Side-chain swaps in a nanobody against YbeD

The target is the proposed lipoate regulatory protein YbeD from Sandaracinus amylolyticus.

Target sequence: MIRAGARYDHLMSNARPTLTYPLEWEYRVIGADEADLRSAIVTVMGSRAHSVAEPRRSREGRWISLHVVLIVHTEQERDDLHRELVAHPAVRLVM

Starting nanobody, numbered sequentially along the chain: DVQLQASGGGSVQAGGSLRLSCVASQNIFSKYLVGWYRQVPGSQRERVALISDGGTVYAGSVEGRFTISRDNAKNSIYLQMNNLKPEDSAVYYCRAANYGDYWGQGTQVTVSS

This is the structural model for those sequences.
Amino acid sequence: MIRAGARYDHLMSNARPTLTYPLEWEYRVIGADEADLRSAIVTVMGSRAHSVAEPRRSREGRWISLHVVLIVHTEQERDDLHRELVAHPAVRLVM
Amino acid sequence: DVQLQASGGGSVQAGGSLRLSCVASQNIFSKYLVGWYRQVPGSQRERVALISDGGTVYAGSVEGRFTISRDNAKNSIYLQMNNLKPEDSAVYYCRAANYGDYWGQGTQVTVSS
């Protein structure tokens, strides 16, 4: 099993760390339709090299999570990508 | 289908250097998240270094001692490992990932005190 890099939800907690860029960053992109989520990720990431892990399903099977990993150069880039993912119609939630 | 071949491992005394190489069967390093991982038996693989057009990332334990680089024309990445320590002993794997996840077969690095 591979250790993932920093995740967005860790920055939203009370124990927020100081981050040095560039860094490996993971988005958990959640929605109802795997193909639509994959298309959203491709659109938002553009030419940026990234990986997408095997999908995970919620306990009730209603939601799918895709884990997207890339190297982000700055906090602004990290936040912009988060915002673009959240704004995509196929995306229910980004963690 | 991507094939990765890692090489350059070996035995070295503490303080020594080694250079690992990884050659891909096709030109994927410019579009993939690529890097080096290592594994000690009984443990999970851990990230050592990553490289993309977005920059490079290192594990804290190797920063300042290891340097990742790539030569896209040769479909290759490298890991220059300086000031090696016994705790760096592991099997080192190269990885290239996008929507697929491709791993080399590994190359053993052994650092004796």

All structures and outcomes here are computed, and none has been checked by experiment.

The first variant is A97S/N98H, in the binder's CDR3. A97 only grazes target H50 and S51, while N98 makes a backbone-to-backbone hydrogen bond with target V52. Against the starting design, the pair is predicted to win on binding. H98 keeps that bond, rests against target H50 and hydrogen-bonds to its backbone. Binder K31 gains a backbone bond to the same histidine, while binder Y99 loses its hydrogen bond there. S97 adds no contacts, so the new ring is a plausible, though unisolated, cause. This becomes the incumbent, the design on which further swaps are made.

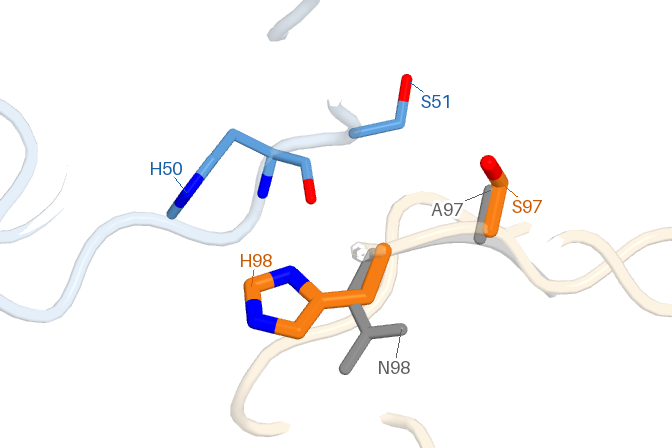
A97S/N98H beside target H50 and S51, with old side chains gray, new ones orange and target residues blue. These views use one predicted model apiece and draw its polar contacts as dashes; some don't hold up in repeat predictions, and the text doesn't count them.

L33F/S52A changes CDR1 and CDR2. Binder L33 lies against target H50, V69 and I71, and S52 brushes target A49 and I71. Taken together, the swaps appear to disfavor predicted binding strongly. No reliable pose emerges. A phenyl ring may be too bulky at 33, but this variant cannot separate the two changes.

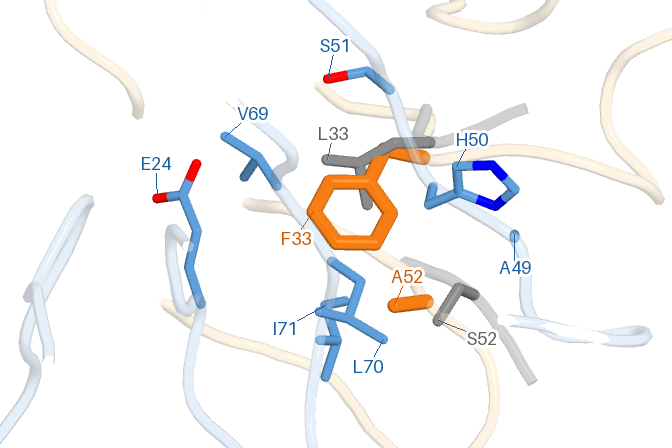
L33F/S52A laid onto the earlier pose, near target A49, H50, V69 and I71.

Y99I replaces a CDR3 tyrosine that leans on target R38 and V52. The modelled hold on the target is far looser. The binder can no longer be placed with confidence, which suggests that a short, branched hydrophobe cannot supply the reach or flat face of the ring.

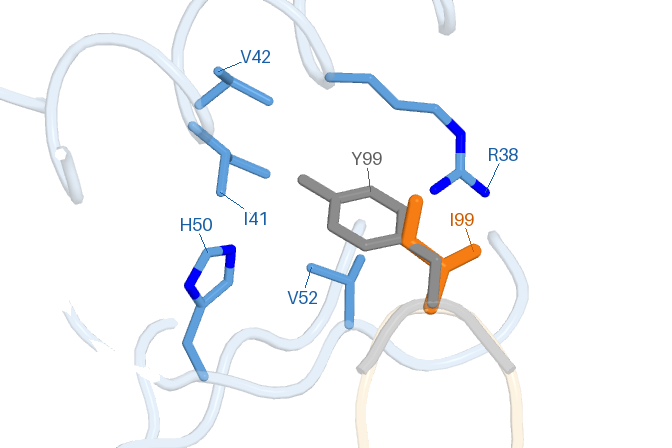
Y99I laid onto the earlier pose, near target R38, H50 and V52.

V57T/Y99D changes that tyrosine along with CDR2's V57, which sits on target L23 and I71. The variant is predicted to be sharply affinity-lowering. There is no dependable pose to inspect, but both swaps bring polar groups to largely nonpolar contacts, and losing the tyrosine could be enough by itself.

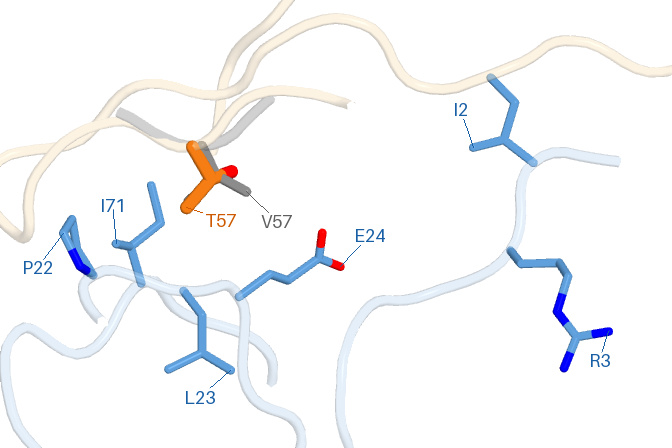
V57T near target P22, L23 and I71.

S52A now comes alone, removing the hydroxyl from the serine that skims target A49 and I71. The binder with S52A is expected to outbind the incumbent, and replaces it. A52 lightly touches those residues and target H73, and binder D53 gains a backbone hydrogen bond to that histidine. Perhaps the loop settles better without the hydroxyl. The result also points to phenylalanine as the trouble in L33F/S52A.

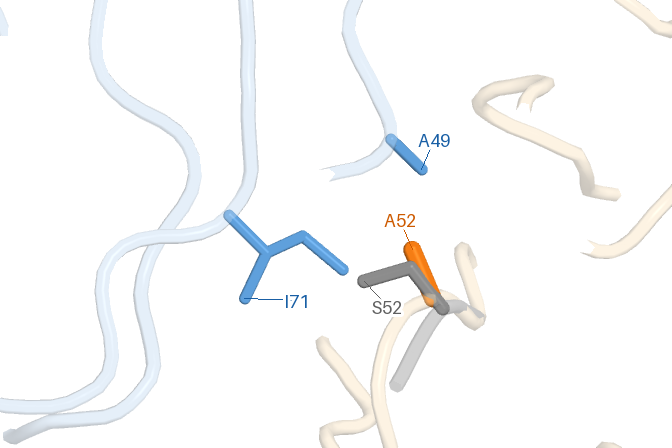
S52A beside target A49 and I71.

V57T/H98G alters the valine on target L23 and I71 and the histidine that engages target H50 and V52. Swapping these in is predicted to leave a much weaker binder, with no well-defined pose. Glycine removes the ring and may loosen the backbone pairing, though the threonine could contribute too.

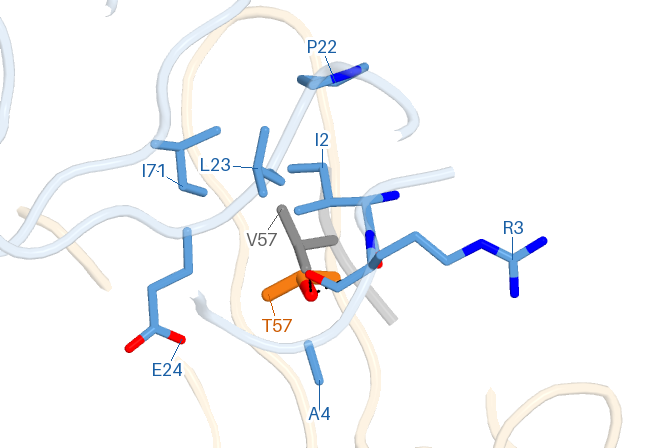
V57T among target P22, L23, E24 and I71.

L33I/I51L exchanges isomers at two binder positions: L33 contacts target V69 and I71, and I51, in CDR2, scarcely reaches I71. Against the incumbent, the pair is predicted to lose heavily on binding. The complex is too uncertain to read, and the contacts do not explain so large an effect.

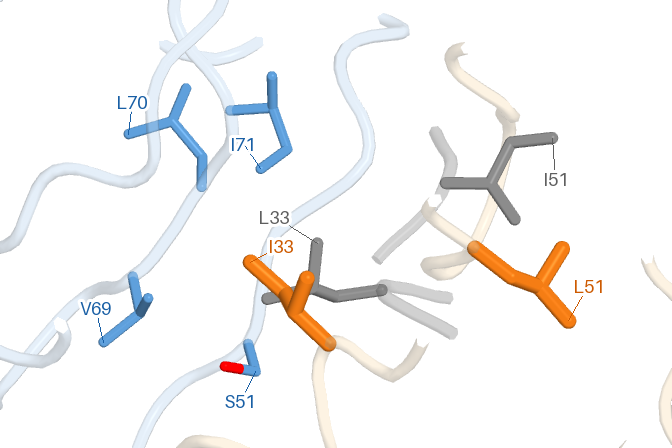
L33I/I51L near target V69, L70 and I71.

L33I/G55T pairs the same swap over target V69 and I71 with a change to a CDR2 glycine that grazes target P22, I71 and H73. Together they appear to favor binding in the model, and both are carried forward. I33 lies on target H50, V69 and L70. T55 closes onto the residues the glycine grazed and hydrogen-bonds to target H73. Binder A52, D53 and V57 settle against target I71, A49 and P22 respectively, although D53 gives up its bond to H73. Threonine probably fills an empty space, but its share is not isolated.

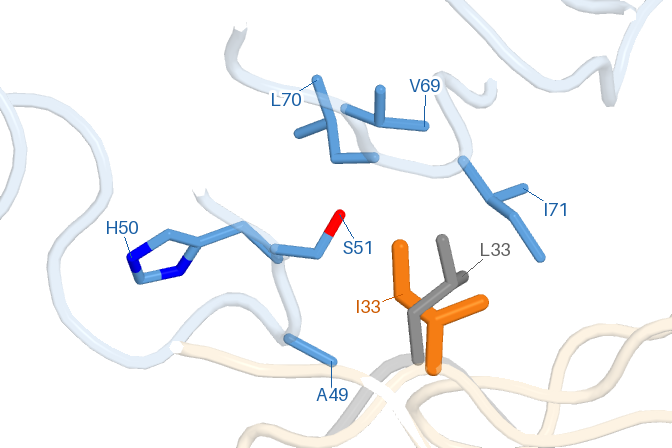
L33I beside target H50, V69, L70 and I71.

In D53N/H98Q, the outgoing CDR2 aspartate rests on target A49 and bonds to its backbone, and the outgoing histidine holds target H50 and V52. The computed effect is a looser grip. N53 preserves the aspartate's contacts, but Q98 keeps only the backbone bond to V52, and binder K31 loses its bond to H50. Reduced support around target H50 is the likeliest explanation.

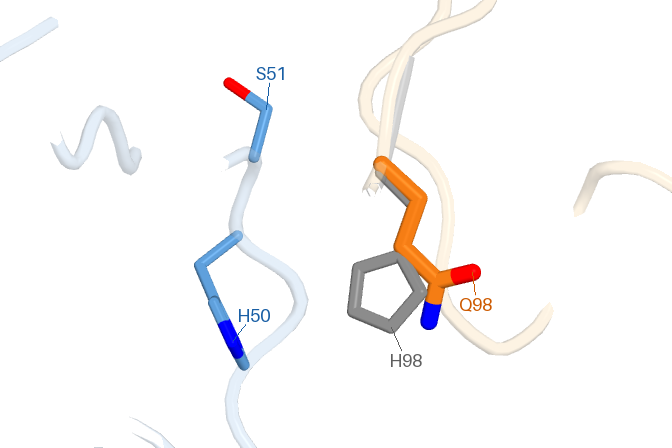
H98Q beside target H50 and S51.

K31G/I51L removes a CDR1 lysine that hydrogen-bonds to the backbone of target G46 and pairs its own backbone with target H50. Binder I51 has only a glancing contact with target I71. The variant is predicted to be affinity-enhancing and becomes the incumbent. G31 retains the backbone pairing, L51 stays marginal, and binder Y99 now leans on target H50, so the lysine side chain seems dispensable. I33 and L51 now coexist, which suggests that their earlier result depended on the surrounding sequence.

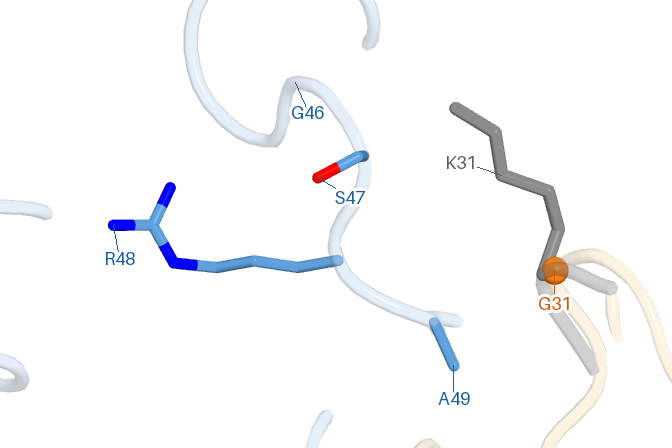
K31G near target G46, S47, R48 and A49.

T55Y/Y99M comes next. Binder T55 touches target P22 and H73, hydrogen-bonding to the latter, while Y99 covers target H50 and V52 and hydrogen-bonds to H50. This binder is expected to underperform the incumbent by a wide margin. Y55 keeps only packing against H73, M99 only packing against V52, and binder V57 comes off target P22. The lost hydrogen bonds and thinner packing probably both matter.

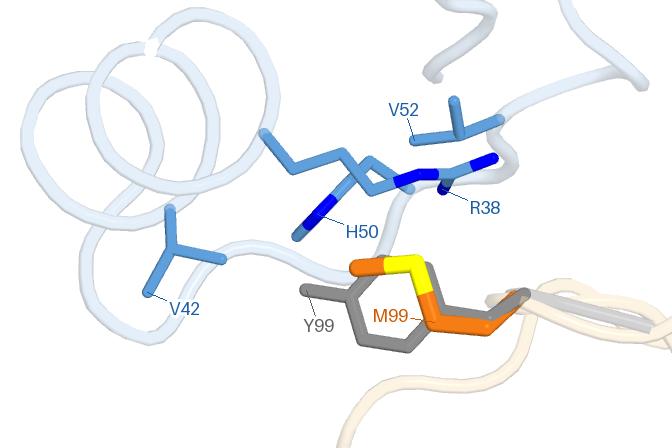
Y99M near target R38, V42, H50 and V52.

G31L/L51I adds a side chain to the glycine paired with target H50 and reverts the leucine that brushes target I71. The swaps are predicted to leave a weaker binder. L31 keeps the backbone bond and reaches target S47, and binder D53 picks up target R48, but binder Y99 loses both its bond and its packing with target H50. The added contacts apparently do not repay that loss.

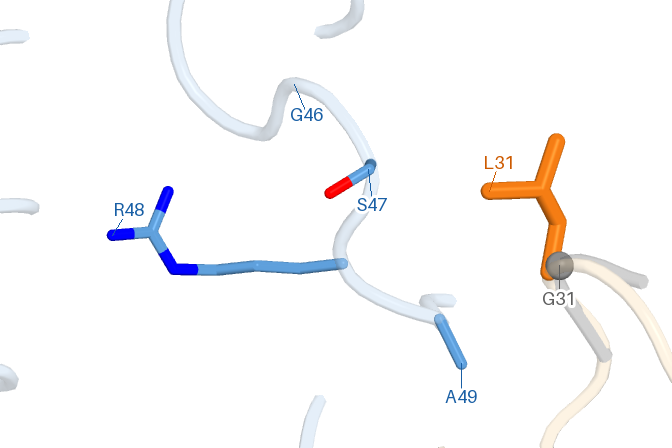
G31L near target G46, S47, R48 and A49.

I33L/D53S changes the isoleucine on target H50 and V69 and the aspartate on target A49. Against the incumbent, it likely loses a great deal of predicted binding, and no trustworthy pose results. Leucine served at 33 in earlier designs, so serine may be too short to reach the A49 backbone, though the reversion could also matter in this setting.

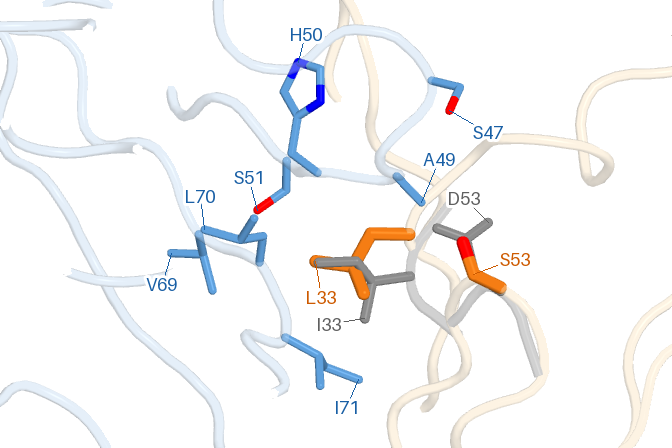
I33L/D53S near target A49, H50 and V69.

I33K/H98Q replaces binder residues that share target H50, with the isoleucine also on target V69 and the histidine bonded to target V52. As a pair, they appear to disfavor modelled binding severely. The binder's placement becomes uncertain. Glutamine at 98 was part of a milder loss earlier, so a charge against V69 plausibly adds to the damage.

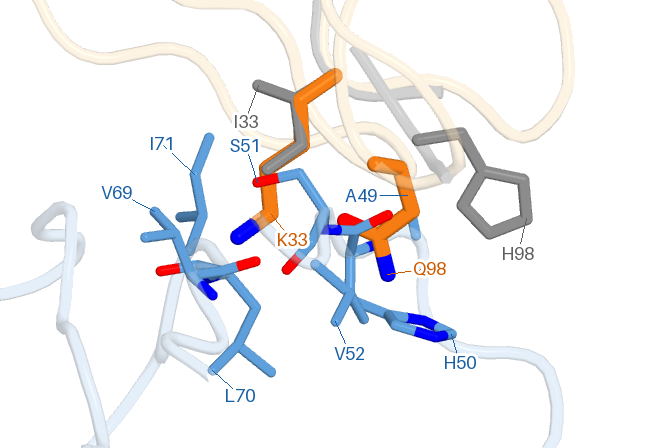
I33K/H98Q laid onto the earlier pose, near target H50, V52 and V69.

V57A/Y99V trims the valine spanning target P22, L23 and I71 and the tyrosine on target H50 and V52. The predicted hold is much looser, with no convincing arrangement of the chains. Both smaller side chains would be likely to leave gaps, and valine cannot replace the tyrosine's hydroxyl.

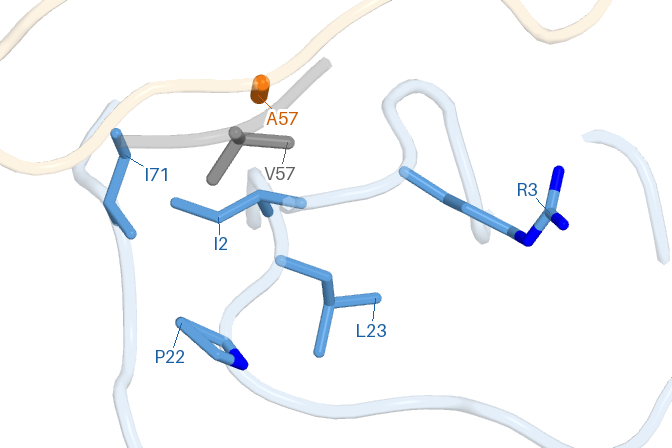
V57A near target P22, L23 and I71.

A52F/T55N alters CDR2 where the alanine sits against target I71 and the threonine meets target P22 and H73. The variant is computed to be strongly affinity-lowering, and its pose is unresolved. Phenylalanine may not fit the alanine's space, and asparagine, although polar, lacks threonine's compact branched shape.

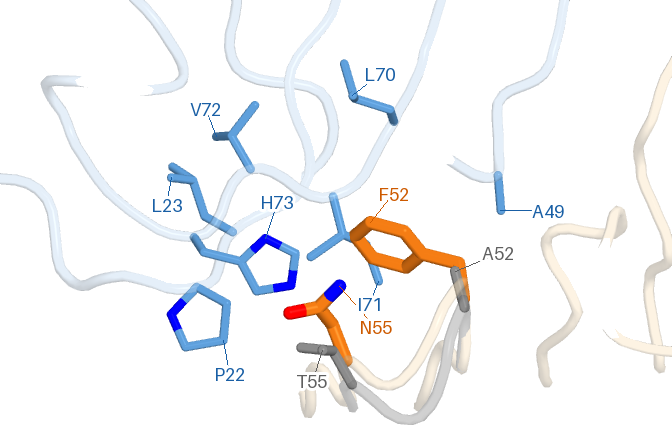
A52F/T55N laid onto the earlier pose, near target P22, I71 and H73.

D53L/T55Y exchanges the binder residues that hydrogen-bond to target A49 and H73. This binder is predicted to fall far short of the incumbent. It finds no credible pose. Leucine's side chain cannot bond to the A49 backbone, and tyrosine at 55 lacked the H73 bond earlier, so CDR2 may lose its polar anchoring.

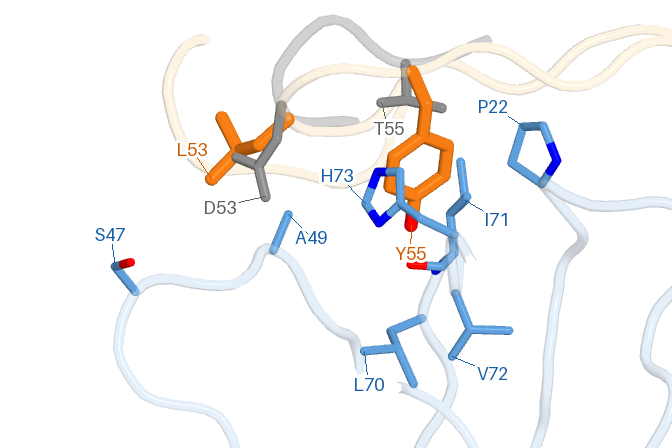
D53L/T55Y laid onto the earlier pose, near target P22, A49 and H73.

I33D/D53V replaces the isoleucine against target H50 and V69 and the aspartate bonded to target A49. These swaps are expected to leave a far weaker binder, again without a reliable complex. The chemistry is probably mismatched at both sites, with a carboxylate facing nonpolar surface and a hydrocarbon facing a backbone polar group.

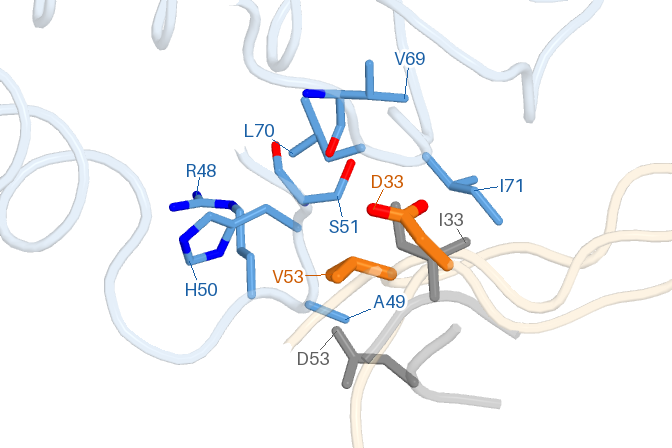
I33D/D53V laid onto the earlier pose, near target A49, H50 and V69.

The best design overall is the incumbent carrying K31G/L33I/I51L/S52A/G55T/A97S/N98H. It is predicted to bind far better than the start, with a confidently modelled interface.

Final sequence: DVQLQASGGGSVQAGGSLRLSCVASQNIFSGYIVGWYRQVPGSQRERVALLADGTTVYAGSVEGRFTISRDNAKNSIYLQMNNLKPEDSAVYYCRASHYGDYWGQGTQVTVSS

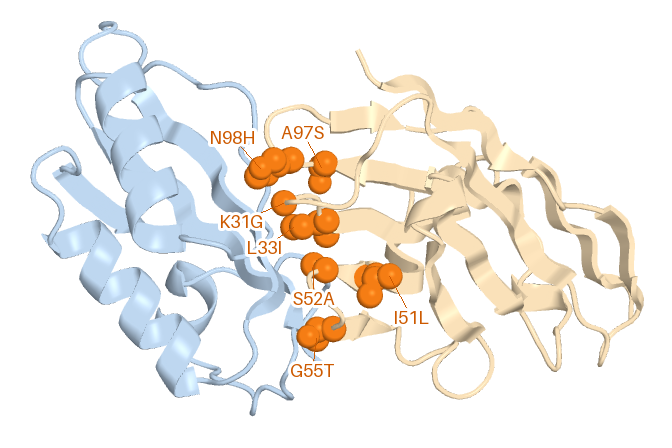
The final complex, with the target pale blue, the binder pale orange and side chains that differ from the start as orange spheres.

The predictions favor a binder that engages the target backbone from A49 to V52 and surrounds target H50. Binder G31 and H98 supply backbone pairing, the H98 and Y99 rings add packing and hydrogen bonds, and position 53 suits a polar side chain, such as aspartate, that reaches the backbone of target A49.

Over target P22, L23, V69 and I71, they favor compact side chains: isoleucine at binder 33, alanine at 52, valine at 57, and threonine at 55, which also bonds to target H73. In the final model, binder R47 forms a salt bridge with target E24 and binder L50 rests against that glutamate, though neither is varied here.

The predictions argue against replacing the binder's rings at 98 and 99, putting charge or an aromatic ring at 33, adding bulk at 52 or 55, making 53 hydrophobic, and making 57 smaller or more polar. Only S52A and Y99I are tested alone, so the other preferences are inferred from paired swaps and may shift with the neighboring sequence.